# Mutational analysis of an antibody Fv against glutaredoxin

The surface of glutaredoxin covered by the antibody Fv consisted mainly of loops, bordered by helices and a strand, and combined hydrophobic side chains with basic and acidic ones.

Target sequence: MADIMLYTLSTCGHCKRTKALLKECDVEYKSTDVDLLEGEEREETIAEVKKCNPRLSFPTLVIGDTVIVGFKENEIREALGK

Starting Fv: VH: QVQLQESGPGLVKPSETLSLTCTVSGFIDDSDGYHWVRQAPGKGLEWLGVISYFGSPVYNTPFTSRLTISVDTSKNQFSLKLSSVTAADTAVYYCARDDNAVPVHWGQGTLVTVSS VL: EIVLTQSPDFQSVTPKEKVTITCRASQSVSRYLHWYQQKPDQSPKLLIKHATELQSGIPSRFSGSGSGTDFTLTINSLEAEDAATYYCQQMSITSITFGQGTKLEIK

Folding the sequences together gives this model.
Amino acid sequence: MADIMLYTLSTCGHCKRTKALLKECDVEYKSTDVDLLEGEEREETIAEVKKCNPRLSFPTLVIGDTVIVGFKENEIREALGK
Amino acid sequence: QVQLQESGPGLVKPSETLSLTCTVSGFIDDSDGYHWVRQAPGKGLEWLGVISYFGSPVYNTPFTSRLTISVDTSKNQFSLKLSSVTAADTAVYYCARDDNAVPVHWGQGTLVTVSS
Amino acid sequence: EIVLTQSPDFQSVTPKEKVTITCRASQSVSRYLHWYQQKPDQSPKLLIKHATELQSGIPSRFSGSGSGTDFTLTINSLEAEDAATYYCQQMSITSITFGQGTKLEIK
């Protein structure tokens, strides 16, 4: 199974749409609200997001080696095999 | 409705710094990006860079040494500074707000002329 | 670095005819290719996003197709108000670029 990581902001509408789609697809995933992190964890997490999405925009969804920026239903389903 | 307006000096001398501000009104989503795009007279569109309220700018590669994009969240303003300008930097400068990472809302543009 | 090449650069067109404009990417951009219309002294206006999705408020005579490297914008029954310059734009994770533009002029 591919590892699934979702980076979000706590106030972001497109992030909520992405979470809803992942639940609809019945997949397990990890997520974190980057804007609620503090200190070293926040800085490290921001650095992780920038490696795959230099624009540091949200949501950023990582499925295995695939990175999907923004809410993109068709791309997300394709990456999940749905 | 989201509205964007560029402002700043219309004339800048060679070797000086071009400085523009984009003022955003209407609903603000801190996950959206704000882009700067320019268009030299009679030429095509050229993307300069993007920033969000979370504050991390990304620049088009040719501009990384001269371009600074910043945000002032208290004023809902995004700024552009382009240093060491030449006549080649004469253009209409646009700011634009994206929706789901696609630039949709554009300002009216402001002409900046670089001339002695 | 992804280069977008539009064809043609310029076209003189007759109202009510079908017009096609192409955009070729130097590398695959999947379906992340967008089309803009720009009239003289106006800002760009988004027509089509993600290759095929018509933006809200845009007339249905505009349509987009393609994926990967080859994309087409179609105006199925040209109207006089469609005289403008059209740009394709790609958005990769690392860059945003525009095509050089296609100018449509009404005969």

Residues were numbered sequentially along each chain. The heavy chain lay against target Leu9, Leu56 and Phe58 and reached target His14 and Arg55, while the light chain met target Val67, Lys72 and Glu75. All structures and binding effects were computed rather than measured, and may be mistaken. Each variant was made from, and ranked against, the best design so far, termed the reference.

1. Heavy-chain Asp29→Thr and Asn100→Asp were modeled together and appeared to impair binding. In the reference, Asp29 only grazed the target, whereas Asn100 rested on target His14, Gly70 and Phe71 and hydrogen-bonded to the Phe71 backbone. The variant could not be placed reliably. Exchanging an amide for a carboxylate, which cannot donate a hydrogen bond, was a plausible cause.

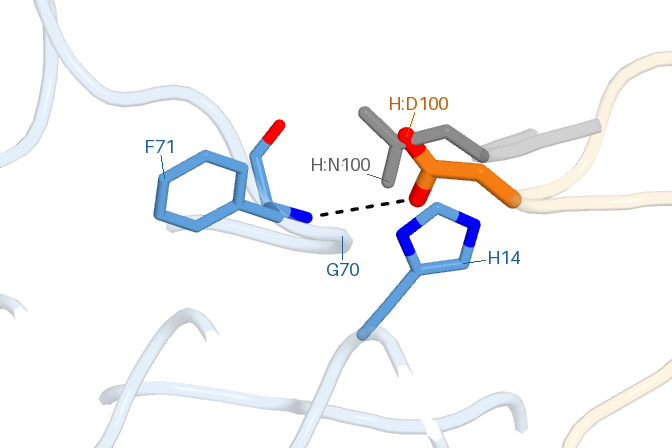
Heavy-chain Asn100→Asp, with the old side chain gray, the new one orange, and target His14, Gly70 and Phe71 blue. Here and below, any dashes link polar atoms that lie close in one sampled model; a bond that most other predictions lack is treated as absent in the text.

2. When heavy-chain Val58→Asp and light-chain Tyr32→Trp were introduced, predicted binding was weakened. Val58 had lain against target Pro54 and Arg55, and Tyr32 against target Lys72 and Glu75, hydrogen-bonding to the latter. No dependable pose emerged, and losing either the nonpolar contact or the hydroxyl could have contributed.

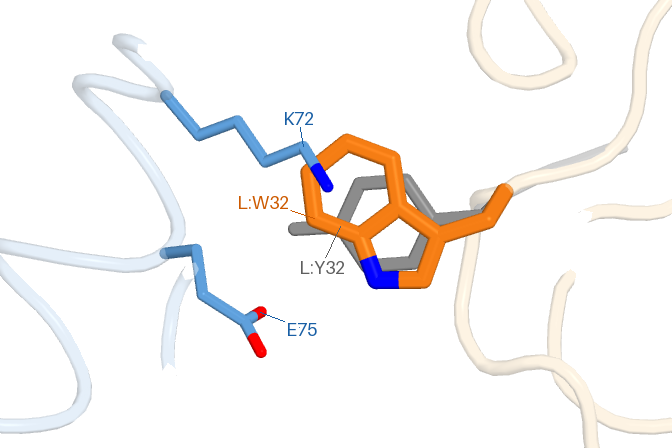
Light-chain Tyr32→Trp, superimposed on the reference pose, with target Lys72 and Glu75.

3. With heavy-chain Ser56→Gly and light-chain Ser30→His, the computed verdict was essentially no change. Glycine gave up the serine's hydrogen bond to target Lys50 and its contact with target Leu56, suggesting that these were dispensable. Neither residue at light-chain position 30 engaged the target consistently.

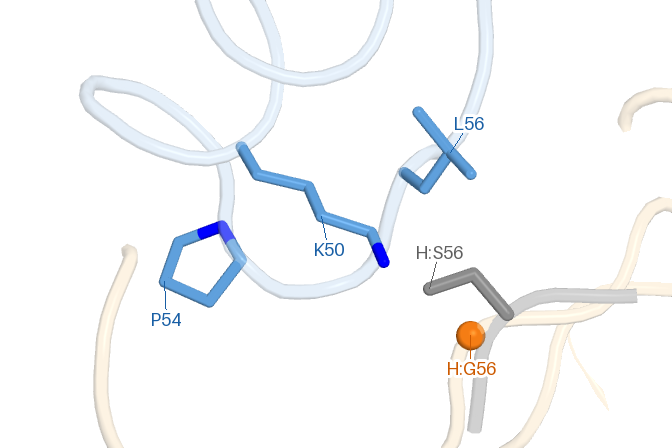
Heavy-chain Ser56→Gly with target Lys50, Pro54 and Leu56.

4. Carrying heavy-chain Ser31→Arg and Ser52→Tyr, the Fv was severely impaired in predicted binding. Ser31 had sat against target Cys12, and Ser52 had brushed target Leu56. The variant's placement was uncertain, but one or both sites probably lacked room for a large side chain.

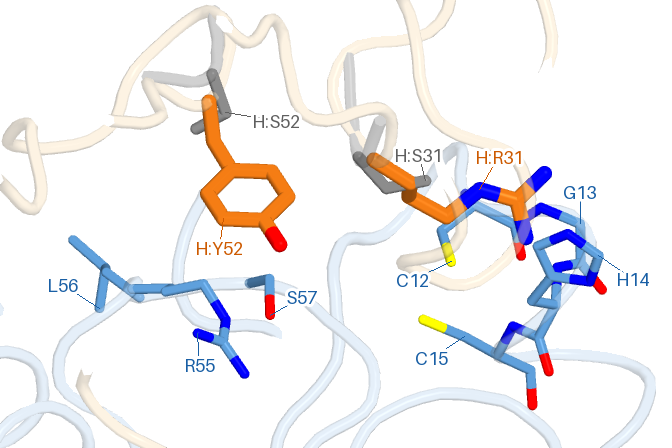
Heavy-chain Ser31→Arg and Ser52→Tyr, superimposed on the reference pose, with target Cys12, His14, Arg55 and Leu56.

5. Following heavy-chain Val58→Ile and Asn100→Leu, predicted binding was greatly reduced, and no reliable complex was obtained. Isoleucine added bulk where valine had met target Pro54 and Arg55, while the leucine side chain could not hydrogen-bond to the target Phe71 backbone. As in trial 1, loss of the asparagine was suspected but not isolated.

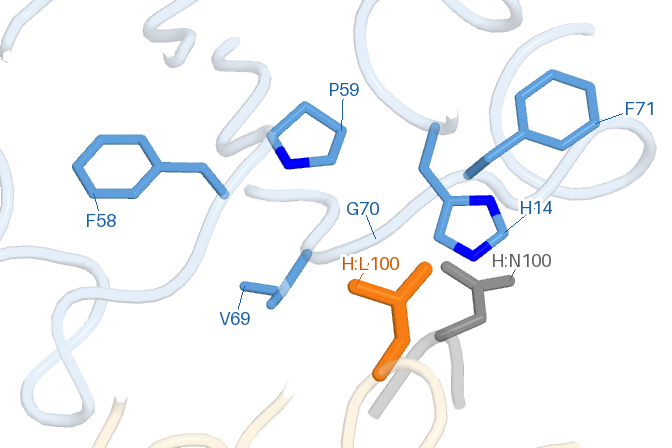
Heavy-chain Asn100→Leu, superimposed on the reference pose, with target His14, Gly70 and Phe71.

6. Heavy-chain Asp99→Pro and light-chain Ser95→Leu, modeled together, appeared to impair binding. Asp99 had hydrogen-bonded to target His14, whereas Ser95 had no persistent partner. Although the new pose was unresolved, proline would remove that bond and might distort the loop carrying heavy-chain Asn100.

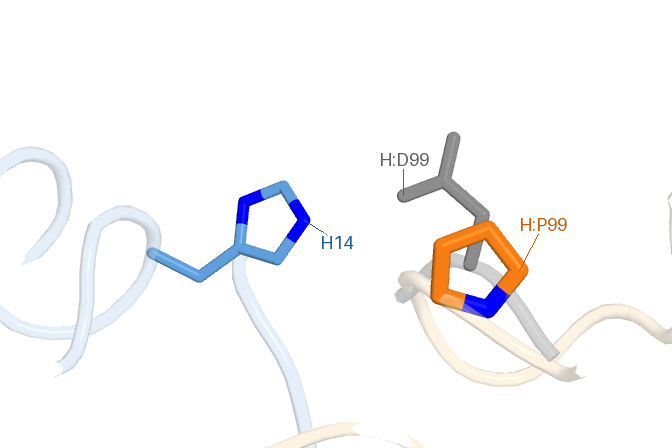
Heavy-chain Asp99→Pro with target His14.

7. When heavy-chain Asp29→Phe and light-chain Ser92→Gln, Ile93→Leu and Ile96→Trp were introduced, predicted binding was left essentially unchanged. Position 93 shifted from target Asn53 and Val67 to Val69, Trp96 skimmed target Arg55, and Phe29 and Gln92 made no lasting contact. The heavy chain lost hydrogen bonds to target Thr11 and Lys50 but gained others to the target backbone at Pro54 and Arg55, possibly an even exchange.

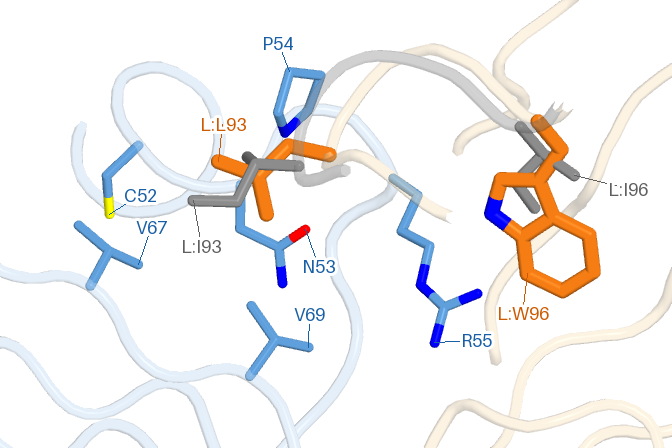
Light-chain Ile93→Leu and Ile96→Trp with target Asn53, Arg55, Val67 and Val69.

8. For light-chain Tyr32→Lys and Ile93→Leu, the computed verdict was no appreciable change. Lysine lost the tyrosine's hydrogen bond to target Glu75 and only grazed that residue and target Lys72. Leucine sat loosely near target Asn53, Val67 and Val69. Neither original side chain therefore seemed essential.

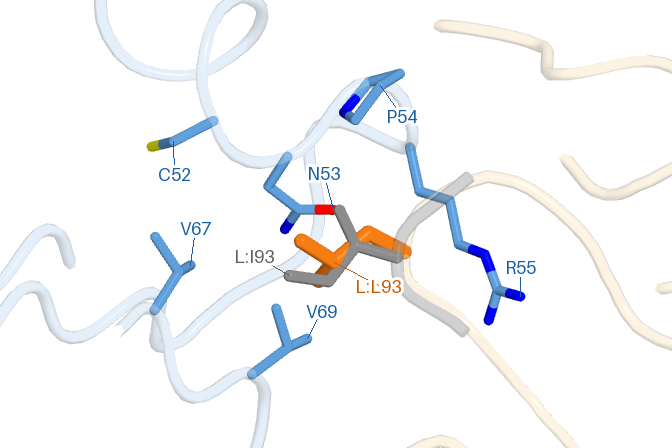
Light-chain Ile93→Leu with target Asn53, Pro54, Val67 and Val69.

9. Carrying heavy-chain Asp30→Trp, Ser52→Phe and Phe54→Val with light-chain Ile96→Glu, the Fv was impaired in predicted binding and had no well-defined pose. Phe54 had occupied a largely hydrophobic patch including target Leu9, Ile46, Leu56 and Phe58. Valine may have underfilled it, or an aromatic ring at heavy-chain position 52 may have crowded target Leu56, but the mutations could not be separated.

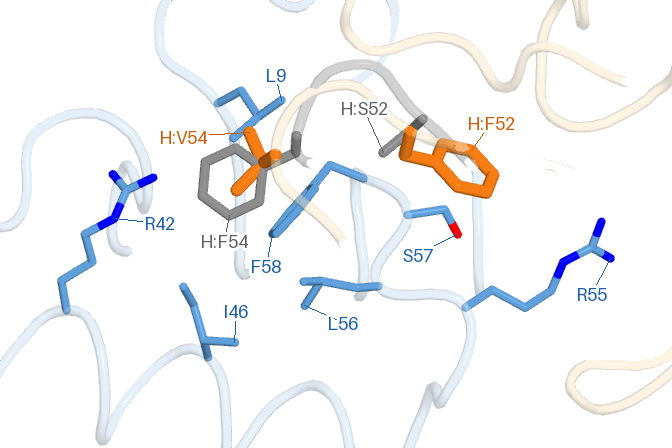
Heavy-chain Phe54→Val and Ser52→Phe with target Leu9, Ile46, Leu56 and Phe58.

10. Following light-chain Tyr32→Asp, predicted binding was enhanced, and the variant became the reference. Aspartate replaced the tyrosine's packing and hydrogen bond with a salt bridge to target Lys72, which neither tryptophan nor lysine could have supplied. This pairing apparently outweighed the like charge of nearby target Glu75. Elsewhere, heavy-chain Ser52 settled against target Leu56, and heavy-chain Asp30 lost its bond to target Thr11.

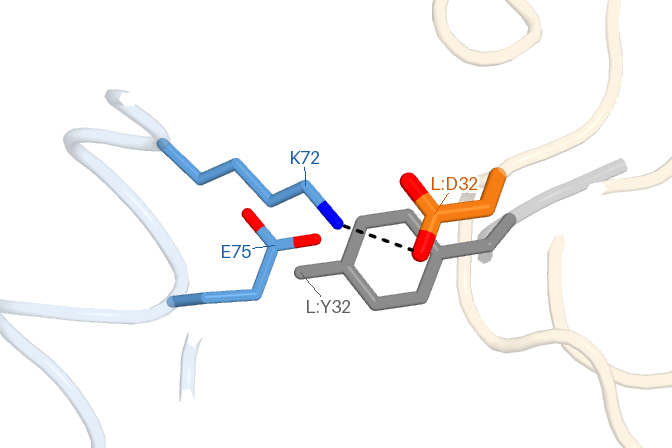
Light-chain Tyr32→Asp with target Lys72 and Glu75.

11. Heavy-chain Val50→Tyr and Phe54→Ile were modeled together and appeared to enhance binding, so both were carried forward. Tyrosine maintained contact with target Arg55, while isoleucine retained target Ile46, Leu56 and Phe58 but lost Leu9. The benefit may have been indirect, since target Arg55 gained a hydrogen bond to the light-chain Met91 backbone and contact with light-chain Ile96.

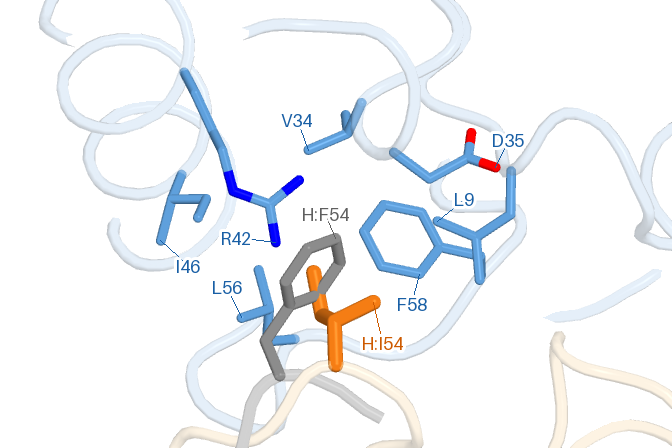
Heavy-chain Phe54→Ile with target Leu9, Ile46, Leu56 and Phe58.

12. When heavy-chain Ser56→Gln and light-chain Met91→Gln, Ser92→Gln and Ile96→Tyr were introduced, predicted binding was greatly weakened. Gln56 preserved the contacts with target Lys50 and Leu56. However, light-chain positions 91 and 92 lost their backbone hydrogen bonds to target Arg55, which Tyr96 scarcely reached. This loosening was the likelier cause, despite a new salt bridge between that arginine and heavy-chain Asp98.

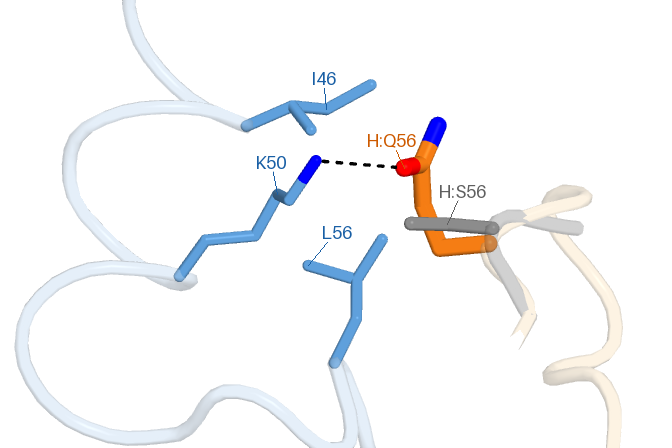
Heavy-chain Ser56→Gln with target Ile46, Lys50 and Leu56.

13. With heavy-chain Asp30→Met and Asp32→Gly, the computed verdict was little change, and the pair was not retained. The aspartates had made only marginal contact with target Leu9 and His14, respectively. Methionine lay against target Asp35, glycine brushed target Ser57, and heavy-chain Ala101 met target Val69, without evident net benefit.

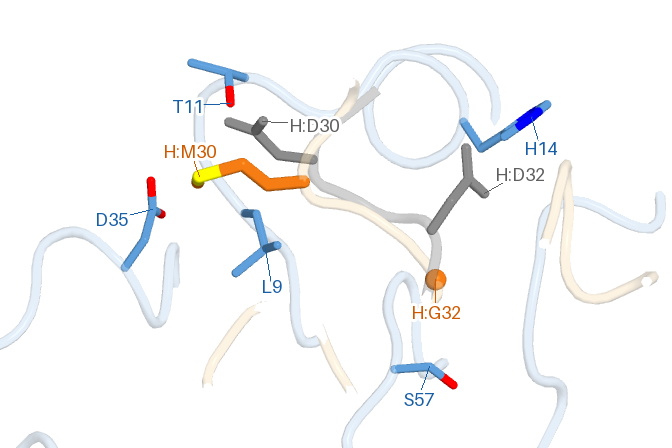
Heavy-chain Asp30→Met and Asp32→Gly with target Leu9, His14, Asp35 and Ser57.

14. Carrying heavy-chain Tyr50→Val, Ile54→Phe and Asp98→Glu with light-chain Ile96→Leu, the Fv was improved in predicted binding and became the reference. Positions 50 and 54 regained their starting residues, and Phe54 again reached target Leu9. Whereas Asp98 had lacked a stable partner, the longer glutamate formed a salt bridge with target Arg55.

Heavy-chain Ser31, Ser52 and Ser56 also gained hydrogen bonds to the target backbone. Against this, the bond to target Lys50 disappeared, as did the light-chain backbone bonds to target Arg55 and the contact made by position 96. The salt bridge plausibly contributed, although no variant isolated it.

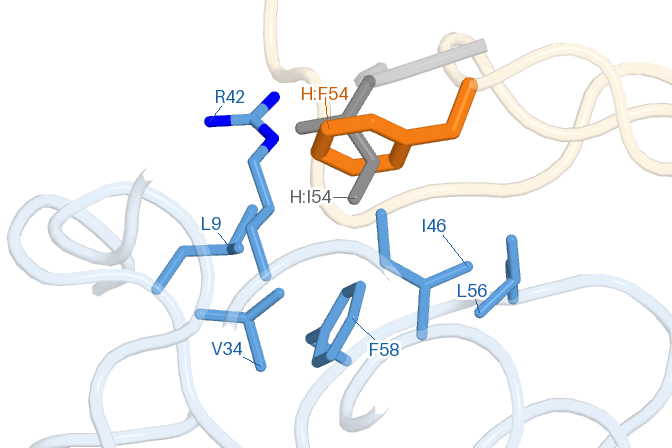
Heavy-chain Ile54→Phe with target Leu9, Ile46, Leu56 and Phe58.

15. Following heavy-chain Ala101→Phe, predicted binding was reduced. Alanine had touched target Val69, and phenylalanine extended over target Arg55, Ser57 and Gly70 as well. Light-chain Asp32, however, no longer lay closely against target Lys72. The ring may thus have gained contact at the expense of a better neighboring fit.

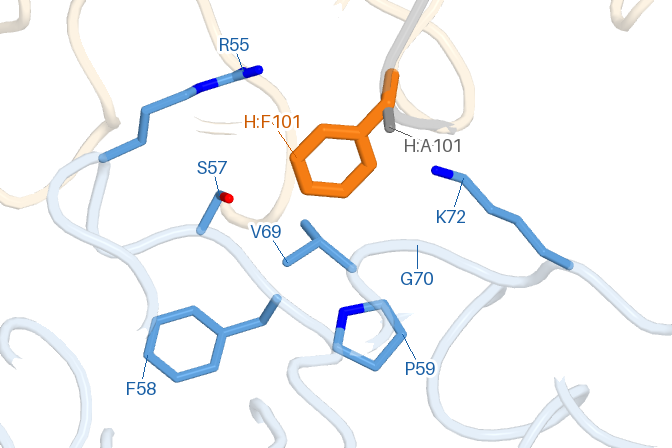
Heavy-chain Ala101→Phe with target Arg55, Ser57, Val69, Gly70 and Lys72.

16. Heavy-chain Asp30→Met and Asp32→Gly were modeled on the newer reference and appeared to enhance binding, so both were kept. Methionine touched target Leu9 more lightly than aspartate had, and position 32 still only skirted target Ser57. These local contacts did not explain the difference from trial 13.

Farther away, light-chain Arg31 gained a salt bridge with target Glu75, and the backbones of light-chain Ser92 and Ile93 bonded to target Arg55. Heavy-chain Ser52 lost its hydrogen bond, and heavy-chain Ala101 its contact with target Val69. A readjustment of the whole interface may have been responsible.

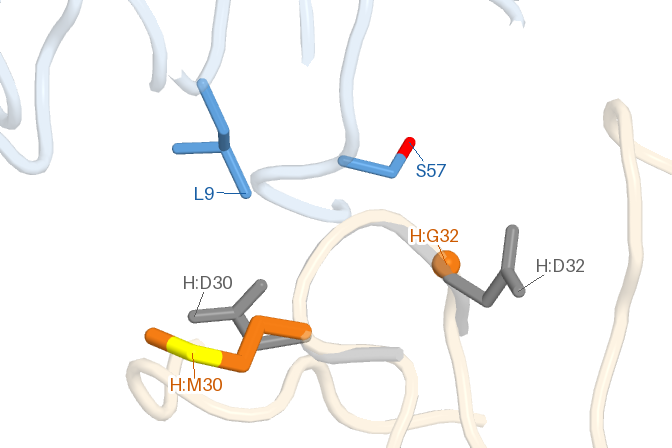
Heavy-chain Asp30→Met and Asp32→Gly with target Leu9 and Ser57.

17. When heavy-chain Val50→Tyr and Glu98→Tyr were introduced, predicted binding was severely weakened. Tyr50 kept contact with target Arg55 and added a hydrogen bond to its backbone, but Tyr98 forfeited the salt bridge, and light-chain Arg31 disengaged from target Glu75. Because Tyr50 had been accommodated in trial 11, replacing the glutamate was the more probable cause.

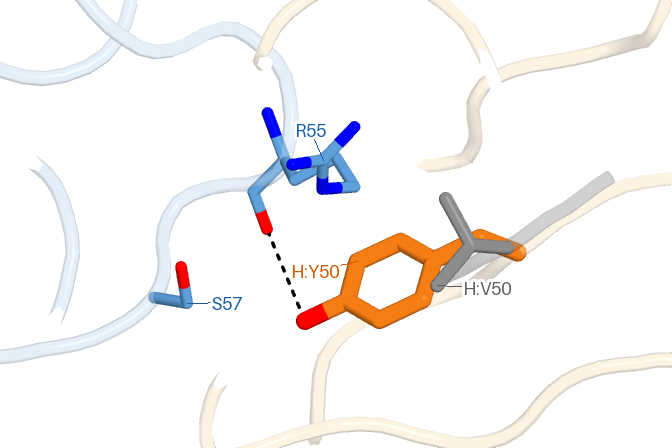
Heavy-chain Val50→Tyr with target Arg55 and Ser57.

The variant from trial 16 ranked best overall, far above the start in predicted binding, and its interface was modeled with confidence. It carried heavy-chain Asp30→Met, Asp32→Gly and Asp98→Glu with light-chain Tyr32→Asp and Ile96→Leu.

Final Fv: VH: QVQLQESGPGLVKPSETLSLTCTVSGFIDMSGGYHWVRQAPGKGLEWLGVISYFGSPVYNTPFTSRLTISVDTSKNQFSLKLSSVTAADTAVYYCAREDNAVPVHWGQGTLVTVSS VL: EIVLTQSPDFQSVTPKEKVTITCRASQSVSRDLHWYQQKPDQSPKLLIKHATELQSGIPSRFSGSGSGTDFTLTINSLEAEDAATYYCQQMSITSLTFGQGTKLEIK

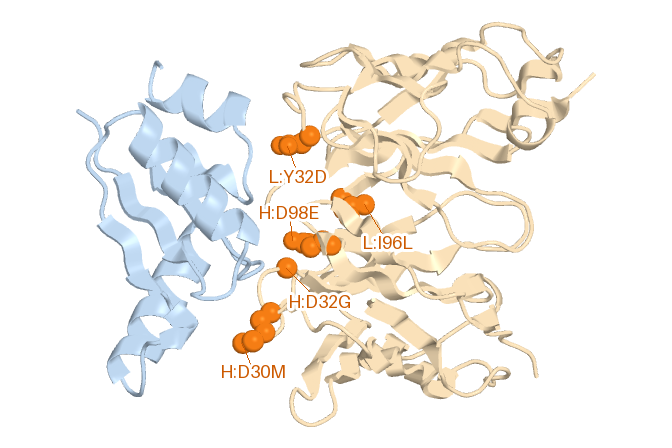
The final complex, with the target pale blue, the Fv pale orange and side chains differing from the start as orange spheres.

Overall, the predictions favored complementary charges: heavy-chain Glu98 against target Arg55, light-chain Asp32 against target Lys72, and light-chain Arg31 against target Glu75 and Glu78. Of these, only Asp32 was tested alone. They also favored light-chain backbone hydrogen bonds to target Arg55, a substantial hydrophobic residue (phenylalanine or isoleucine) at heavy-chain position 54 against target Leu56 and Phe58, and the polar heavy-chain Asp99 and Asn100 beside target His14 and Phe71. They disfavored an aromatic ring at heavy-chain position 101. On the less direct evidence of combined mutations, they also disfavored bulk at heavy-chain positions 31 and 52, replacement of heavy-chain Glu98, Asp99 or Asn100, and changes that released target Arg55 from the light chain without sufficient compensation.